# Side-chain changes in a minibinder against a phage head-tail adapter protein

The target was the phage head-tail adapter protein from Cupriavidus.

Target sequence: MGFDPAVFWSAFRSAGMLTTASWSGGPDFDVGFEEPETLMVEGALHVAERTIEYQTQDAPTLRRDDVVTIDGKRYRLSQTPQKQGDGFFSRAVLETAP

Starting binder: MKLSEAEKEEQLRYGLRIMDEMLDFADRVLRRQLRDLPEEERREEMKEKRRSMRAAFVEELLEWLARQ

The predicted pose of the binder on its target:
């Protein structure tokens, strides 16, 4: 049995870095939530995307067009979530939903 | 069943790679959480938190390897 990165994820929770997302497809789950911000990269302005990162196992069926609620606001996944860390976690881009 | 030395080395490389990816996630989350700080203070706080989390993650990985 190999090393389990879930211990790293637990550290994020203990540090207060995770926010709860809810959706109709399953239980609430924790996410790392990034919101748009203008950044200076190599002298040019860039706008960061609105994203969530989460353990894939916490929402394995989350897909494009699903709606998640975070802090009382609704967001729709604009694209299929991208798996990272050999599938341990997923990253999804969000847009505001009505 | 004990891991061979080659298997332990492979697991260390795997754990460090995942750690680096998760620390990059942490930076993105922290930028939002600390958005109300002046930029210099935010940069310093993010650097310290990354260092602290990295130290904790490395300790967890090494402790796990010692049990194998």
């Amino acid at each position: 049995m190999g090393f389990d990165p879930a211990v790293f994820w637990s550290a994020f929770r203990s540090a207060g870095m995770l926010t709860t997302a809810s959706w109709s497809g399953g239980p609430d789950f924790d996410v790392g939530f990034e919101e748009p911000e203008t950044l200076m990269v190599e002298g040019a302005l860039h706008v960061a995307e609105r994203t969530i990162e989460y353990q894939t196992q916490d929402a394995p069926t989350l897909r494009r067009d699903d709606v998640v609620t975070i802090d009382g606001k609704r967001y729709r996944l604009s694209q299929t979530p991208q798996k990272q860390g050999d599938g341990f976690f997923s990253r999804a881009v969000l847009e505001t939903a009505p | 069943m004990k891991l061979s030395e080659a298997e332990k080395e492979e697991q260390l490389r795997y754990g460090l790679r995942i750690m680096d990816e998760m620390l990059d996630f942490a930076d993105r989350v922290l930028r939002r959480q600390l958005r109300d700080l002046p930029e210099e203070e935010r940069r310093e706080e993010m650097k310290e938190k990354r260092r602290s989390m990295r130290a904790a993650f490395v300790e967890e990985l090494l402790e796990w390897l010692a049990r194998q």

All structures and outcomes here were predicted by computation, and none was measured in an assay.

1. For this binder, A26L was predicted to be binding-neutral. Leucine kept the alanine's contact with target F12 and also reached target M17, but the extra nonpolar contact brought no net benefit. The starting design remained the incumbent.

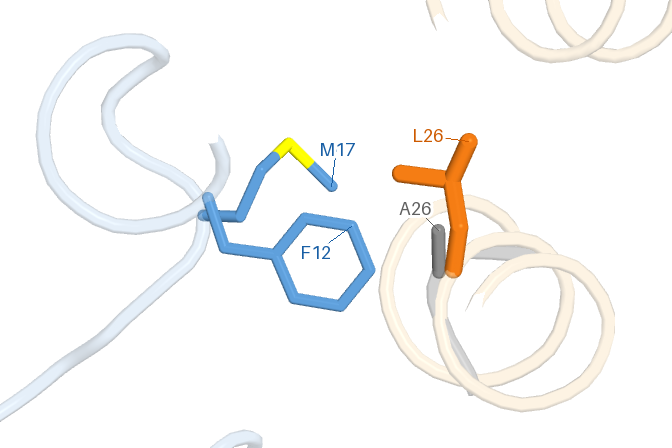
A26L, with the old side chain in gray, the new one in orange, and target F12 and M17 in blue. The close-ups each come from a single predicted structure, whose polar contacts are dashed; the description keeps to bonds found in a majority of the models.

2. Y14N+Q33N was modelled as a probable impairment. In the first helix, Y14 had rested against target P5 and D86, and Q33 had hydrogen-bonded to the backbone of target G16. Both asparagines only grazed the target, suggesting that they were too short for these roles.

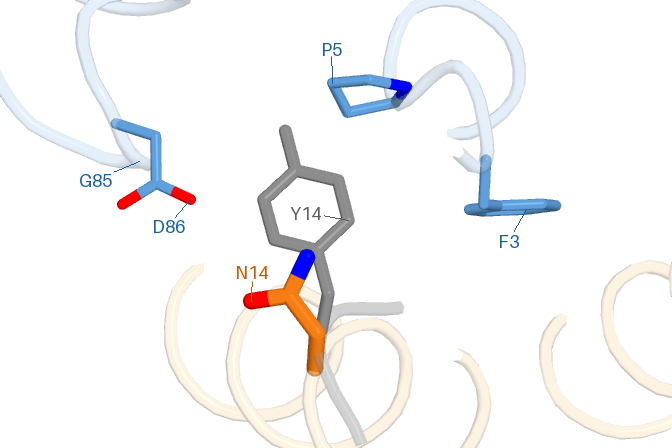
Y14N beside target F3, P5, G85 and D86.

3. Much weaker binding was computed for F25Y+W64F. In the incumbent, F25 lay against target E53, and W64 against target G2 and F3. The mutant could not be placed reliably on the target, leaving its contacts unknown and the two changes unresolved.

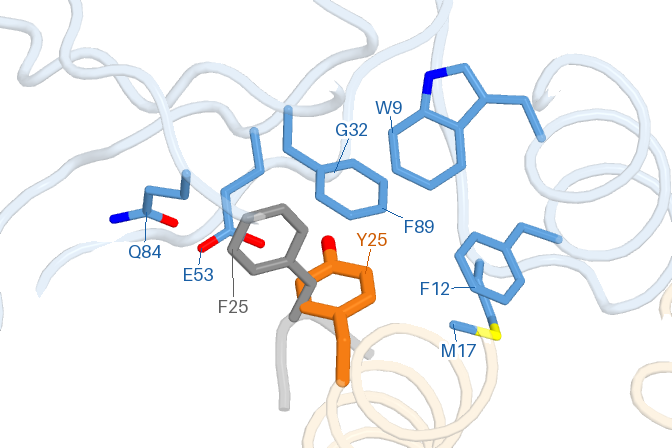
F25Y among target residues including W9, E53 and F89.

4. W64L alone was predicted to hinder binding severely. No dependable complex emerged once this second-helix tryptophan was replaced. Leucine is also hydrophobic, so the breadth of the indole ring probably mattered for covering target G2 and F3.

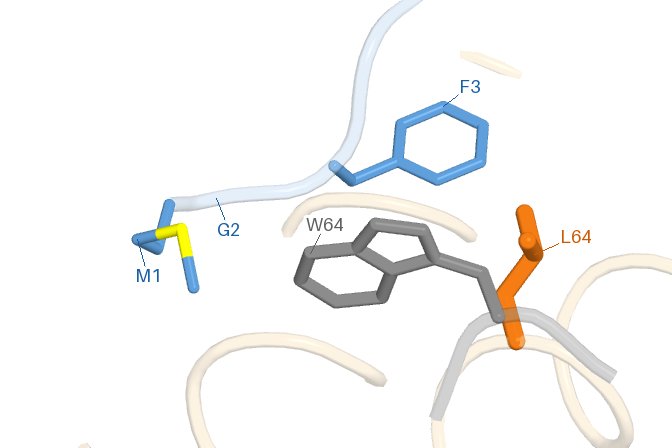
W64L beside target M1, G2 and F3.

5. Q11N+R31K was a probable wash in the model and was not retained. The shorter amide of N11 preserved the contact with target G2 and the hydrogen bond to the target F3 backbone. K31 lost the arginine's salt bridge to target E37 and its contact with target L39, losses perhaps offset by new packing on target V7 and F8.

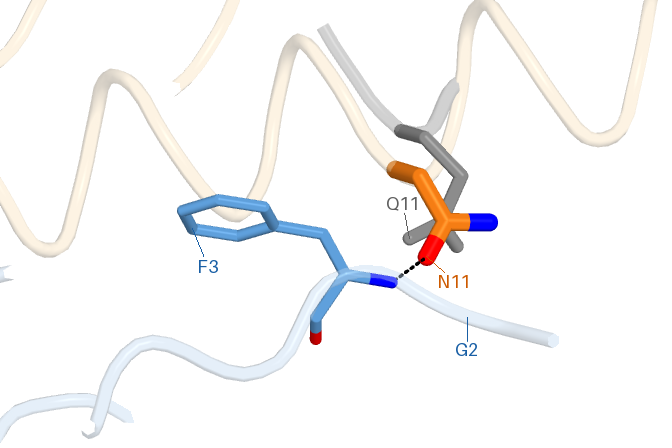
Q11N beside target G2 and F3.

6. Computation gave weaker binding for R28P+F57Y. Y57 kept the contacts with target F8, A11 and F12, whereas P28 lost the salt bridges to target E34 and E53. Lost charge pairing and a proline within the first helix were plausible causes, although the tyrosine could not be cleared.

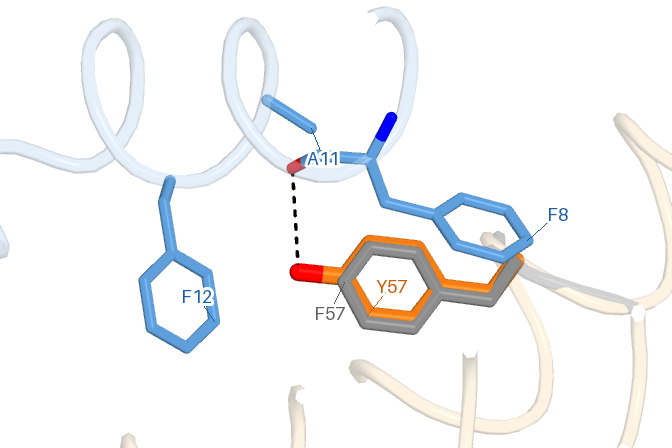
F57Y beside target F8, A11 and F12.

7. Q11R+V29I was expected to hinder binding greatly. Q11 had hydrogen-bonded to the target F3 backbone, and V29 had sat against target M17 and G32. Both replacements added bulk, but without a trustworthy pose the contacts offered no explanation.

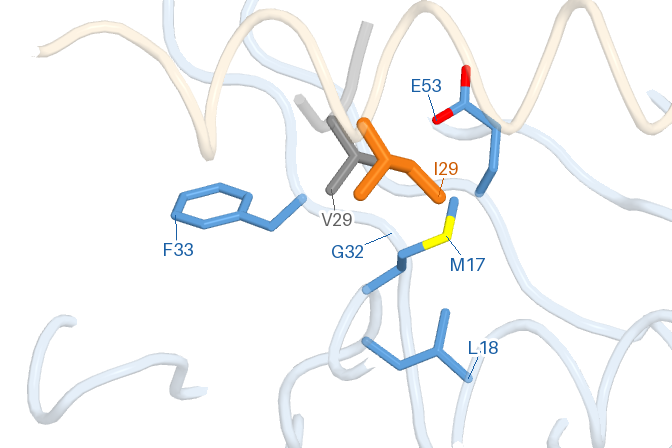
V29I among target residues including M17, G32 and F33.

8. M19Y+R32I was modelled as a probable impairment, and a large one. M19 had touched target F8, while R32 had formed salt bridges with target E35 and D71. Isoleucine cannot pair with these acids and tyrosine might have crowded the interface, but no reliable complex was available to check either idea.

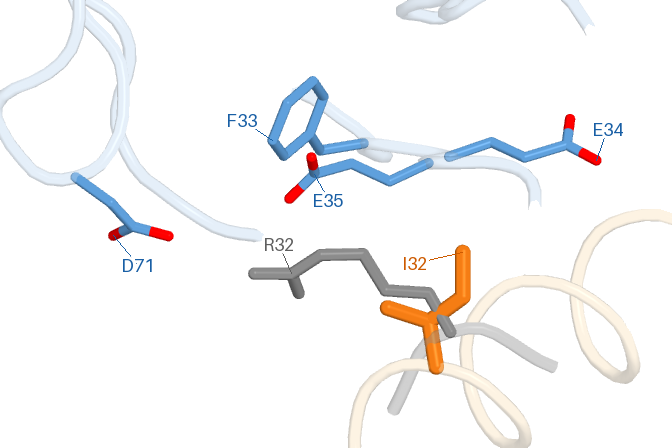
R32I beside target F33, E34, E35 and D71.

9. Tighter binding was computed for M19G+V29N, which became the incumbent. G19 only brushed target F8, where methionine had packed. N29 kept the valine's contacts, reached target L18, and hydrogen-bonded to target T19 and the backbone of target M17 and F33. An amide, which both donates and accepts hydrogen bonds, plausibly suited these polar groups, though neither change was tested alone.

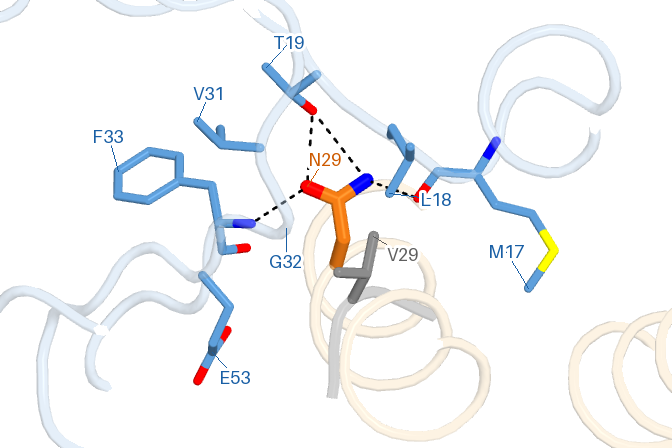
V29N among target residues including M17, L18, T19 and F33.

10. For the new incumbent, Y14W+R42H was predicted to hinder binding severely. Y14 had lain against target P5, and R42 in the second helix had paired with target E37. The mutant had no credible pose; either the larger ring or the shorter, mostly uncharged histidine could have been responsible.

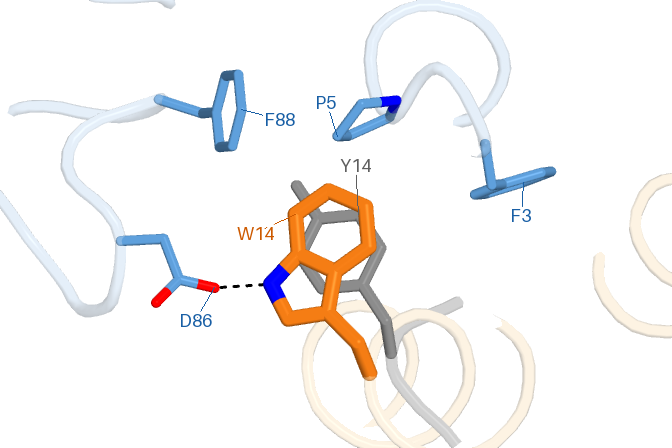
Y14W beside target F3, P5, D86 and F88.

11. L23K registered in the model as a probable major impairment. L23 in the first helix had packed against target F12, and the mutant could not be positioned with confidence. The likely cost was bringing a charged amine into a hydrophobic contact.

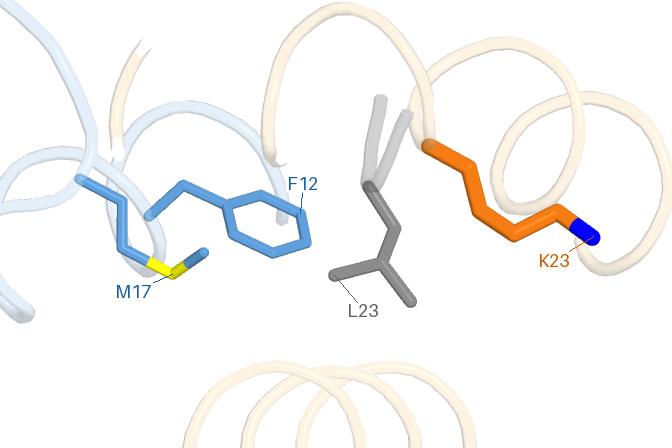
L23K laid onto the earlier design's pose, beside target F12 and M17.

12. Far weaker binding was computed for N29R+R42Y. R29 gained a salt bridge to target E34 but lost the asparagine's hydrogen bonds, and Y42 gave up the salt bridge to target E37. Binder E21 also came near the like-charged target D86. The new ion pair apparently could not compensate.

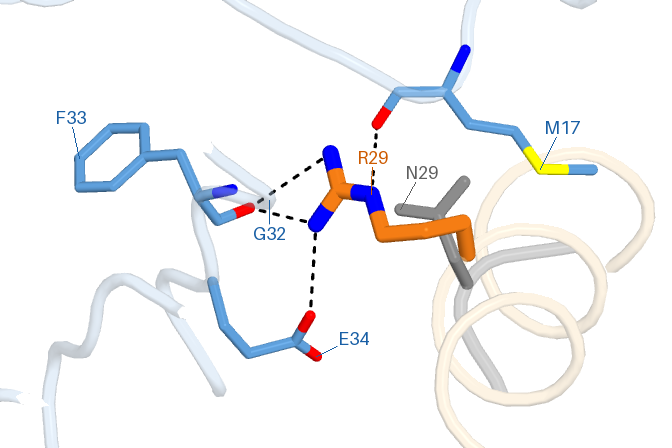
N29R beside target M17, G32, F33 and E34, with the old binder laid onto the new pose.

13. R51E was predicted to be binding-neutral, and the incumbent stood. Neither side chain at this second-helix position made a lasting contact with the target, which probably explained why reversing the charge was tolerated.

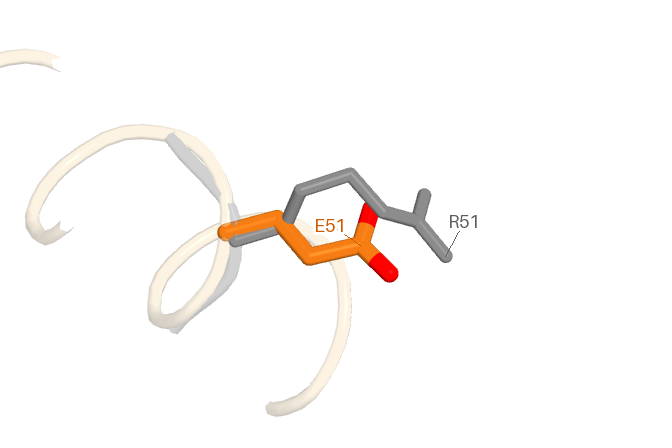
R51E, with no target residue close enough to be drawn.

14. R32Y+E60I was modelled as a probable improvement and was carried forward. Y32 still lay against target F33 and E35, exchanged the salt bridge to target D71 for a hydrogen bond, and lost hydrogen bonds to target T19 and F33. I60 touched target F8 as the glutamate had, and binder L61 joined it there. A nonpolar side chain may have suited that ring better, but the gain could not be assigned to either change.

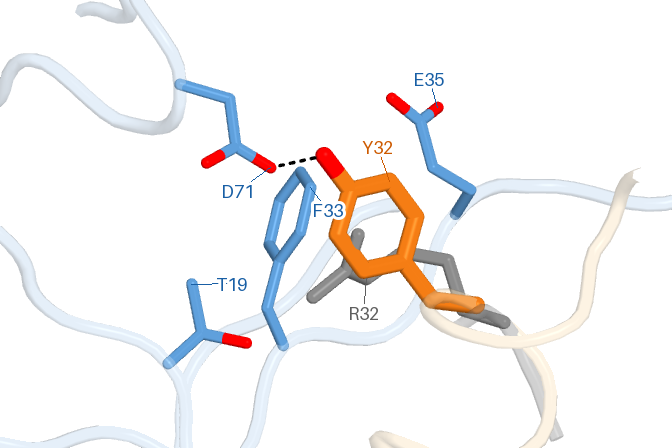
R32Y beside target T19, F33, E35 and D71.

15. Computation gave tighter binding for F25A, making this mutant the incumbent. Alanine retained the contacts with target W9, E53 and F89, and binder K49 regained a hydrogen bond to the target A15 backbone. The ring thus seemed dispensable, and its removal may have let the first helix settle more comfortably.

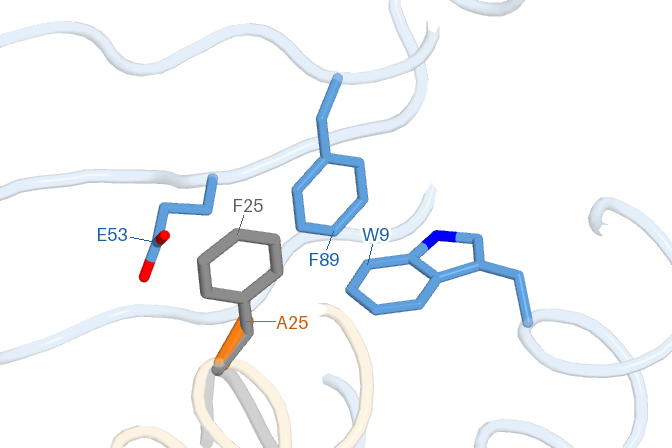
F25A beside target W9, E53 and F89.

16. For this binder, K49R was expected to be binding-neutral and was not kept. Arginine preserved the hydrogen bond from the second helix to the target A15 backbone but lost the packing against target A15 and M17, which apparently contributed little.

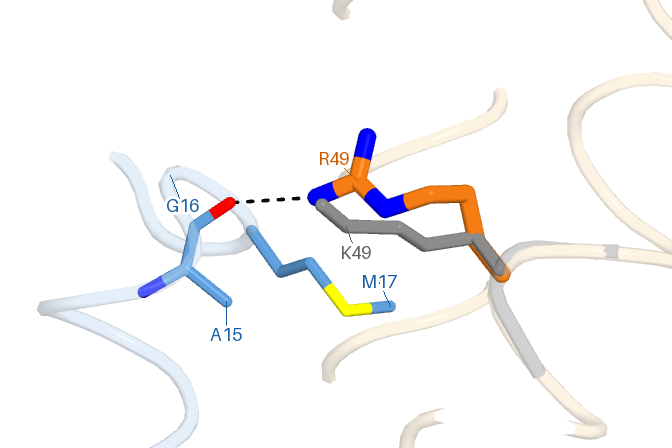
K49R beside target A15, G16 and M17.

17. S4T+Q33L was a probable wash in the prediction, leaving the incumbent in place. Binder position 4, in a loop, had no persistent target contact before or after. L33 traded hydrogen bonds to the backbone of target G16 and L18 for packing against target M17, seemingly an even exchange.

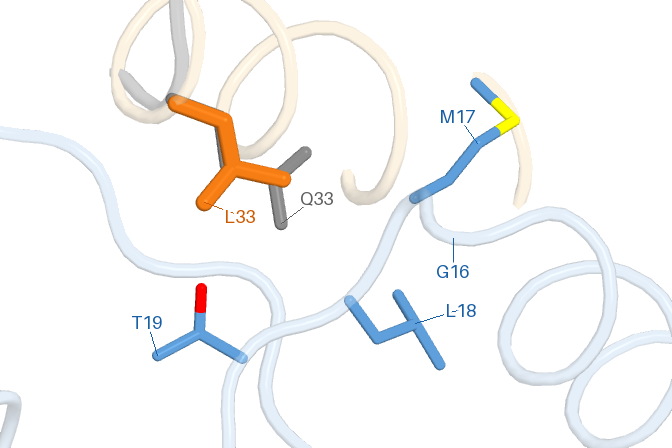
Q33L beside target G16, M17, L18 and T19.

18. Much weaker binding was computed for G15M. Glycine had scarcely met target F3 and F8, whereas methionine packed against that F3. Along the same helix, binder Q11, I18 and A26 lost contacts with target G2, F88 and M17, respectively, suggesting that the added bulk displaced the helix.

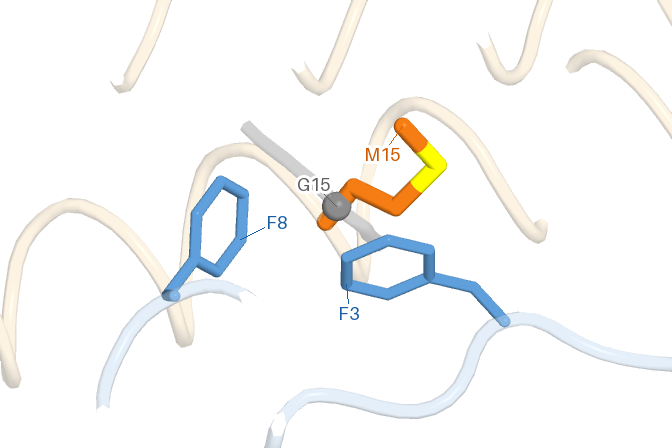
G15M beside target F3 and F8.

The best design overall was mutant 15, which carried M19G+F25A+V29N+R32Y+E60I and was predicted to bind far better than the starting design.

Final binder: MKLSEAEKEEQLRYGLRIGDEMLDAADRNLRYQLRDLPEEERREEMKEKRRSMRAAFVEILLEWLARQ

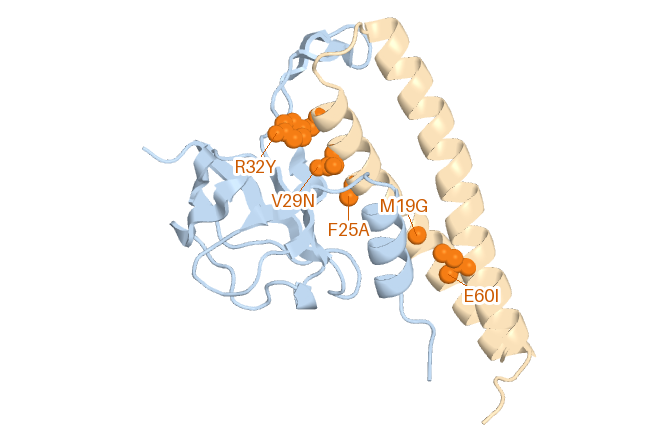
The final complex, with the target in pale blue, the binder in pale orange, and side chains that differ from the start as orange spheres.

The predictions favored a binder that covered the target's aromatic residues F3, F8, W9, F12, F88 and F89 with hydrophobic side chains: I18, M22 and L23 from the first helix, and M53, F57, I60, L61 and W64 from the second. Single changes supported a broad aromatic ring at binder position 64, a nonpolar residue at 23, and small residues at 15 and 25.

Around this core, the favored design hydrogen-bonded to the target backbone through Q11, N29, Q33 and K49, and paired R28, R31 and R42 with target acids. Asparagine at 29 was favored together with glycine at 19, and tyrosine at 32 together with isoleucine at 60. Binder positions 26, 31, 33, 49 and 51 each tolerated a substitution.

The predictions argued against bulk at binder position 15, lysine at 23 and leucine at 64. Less directly, because the changes came in pairs, they disfavored proline at 28 and the replacement of Y14, N29 or R42.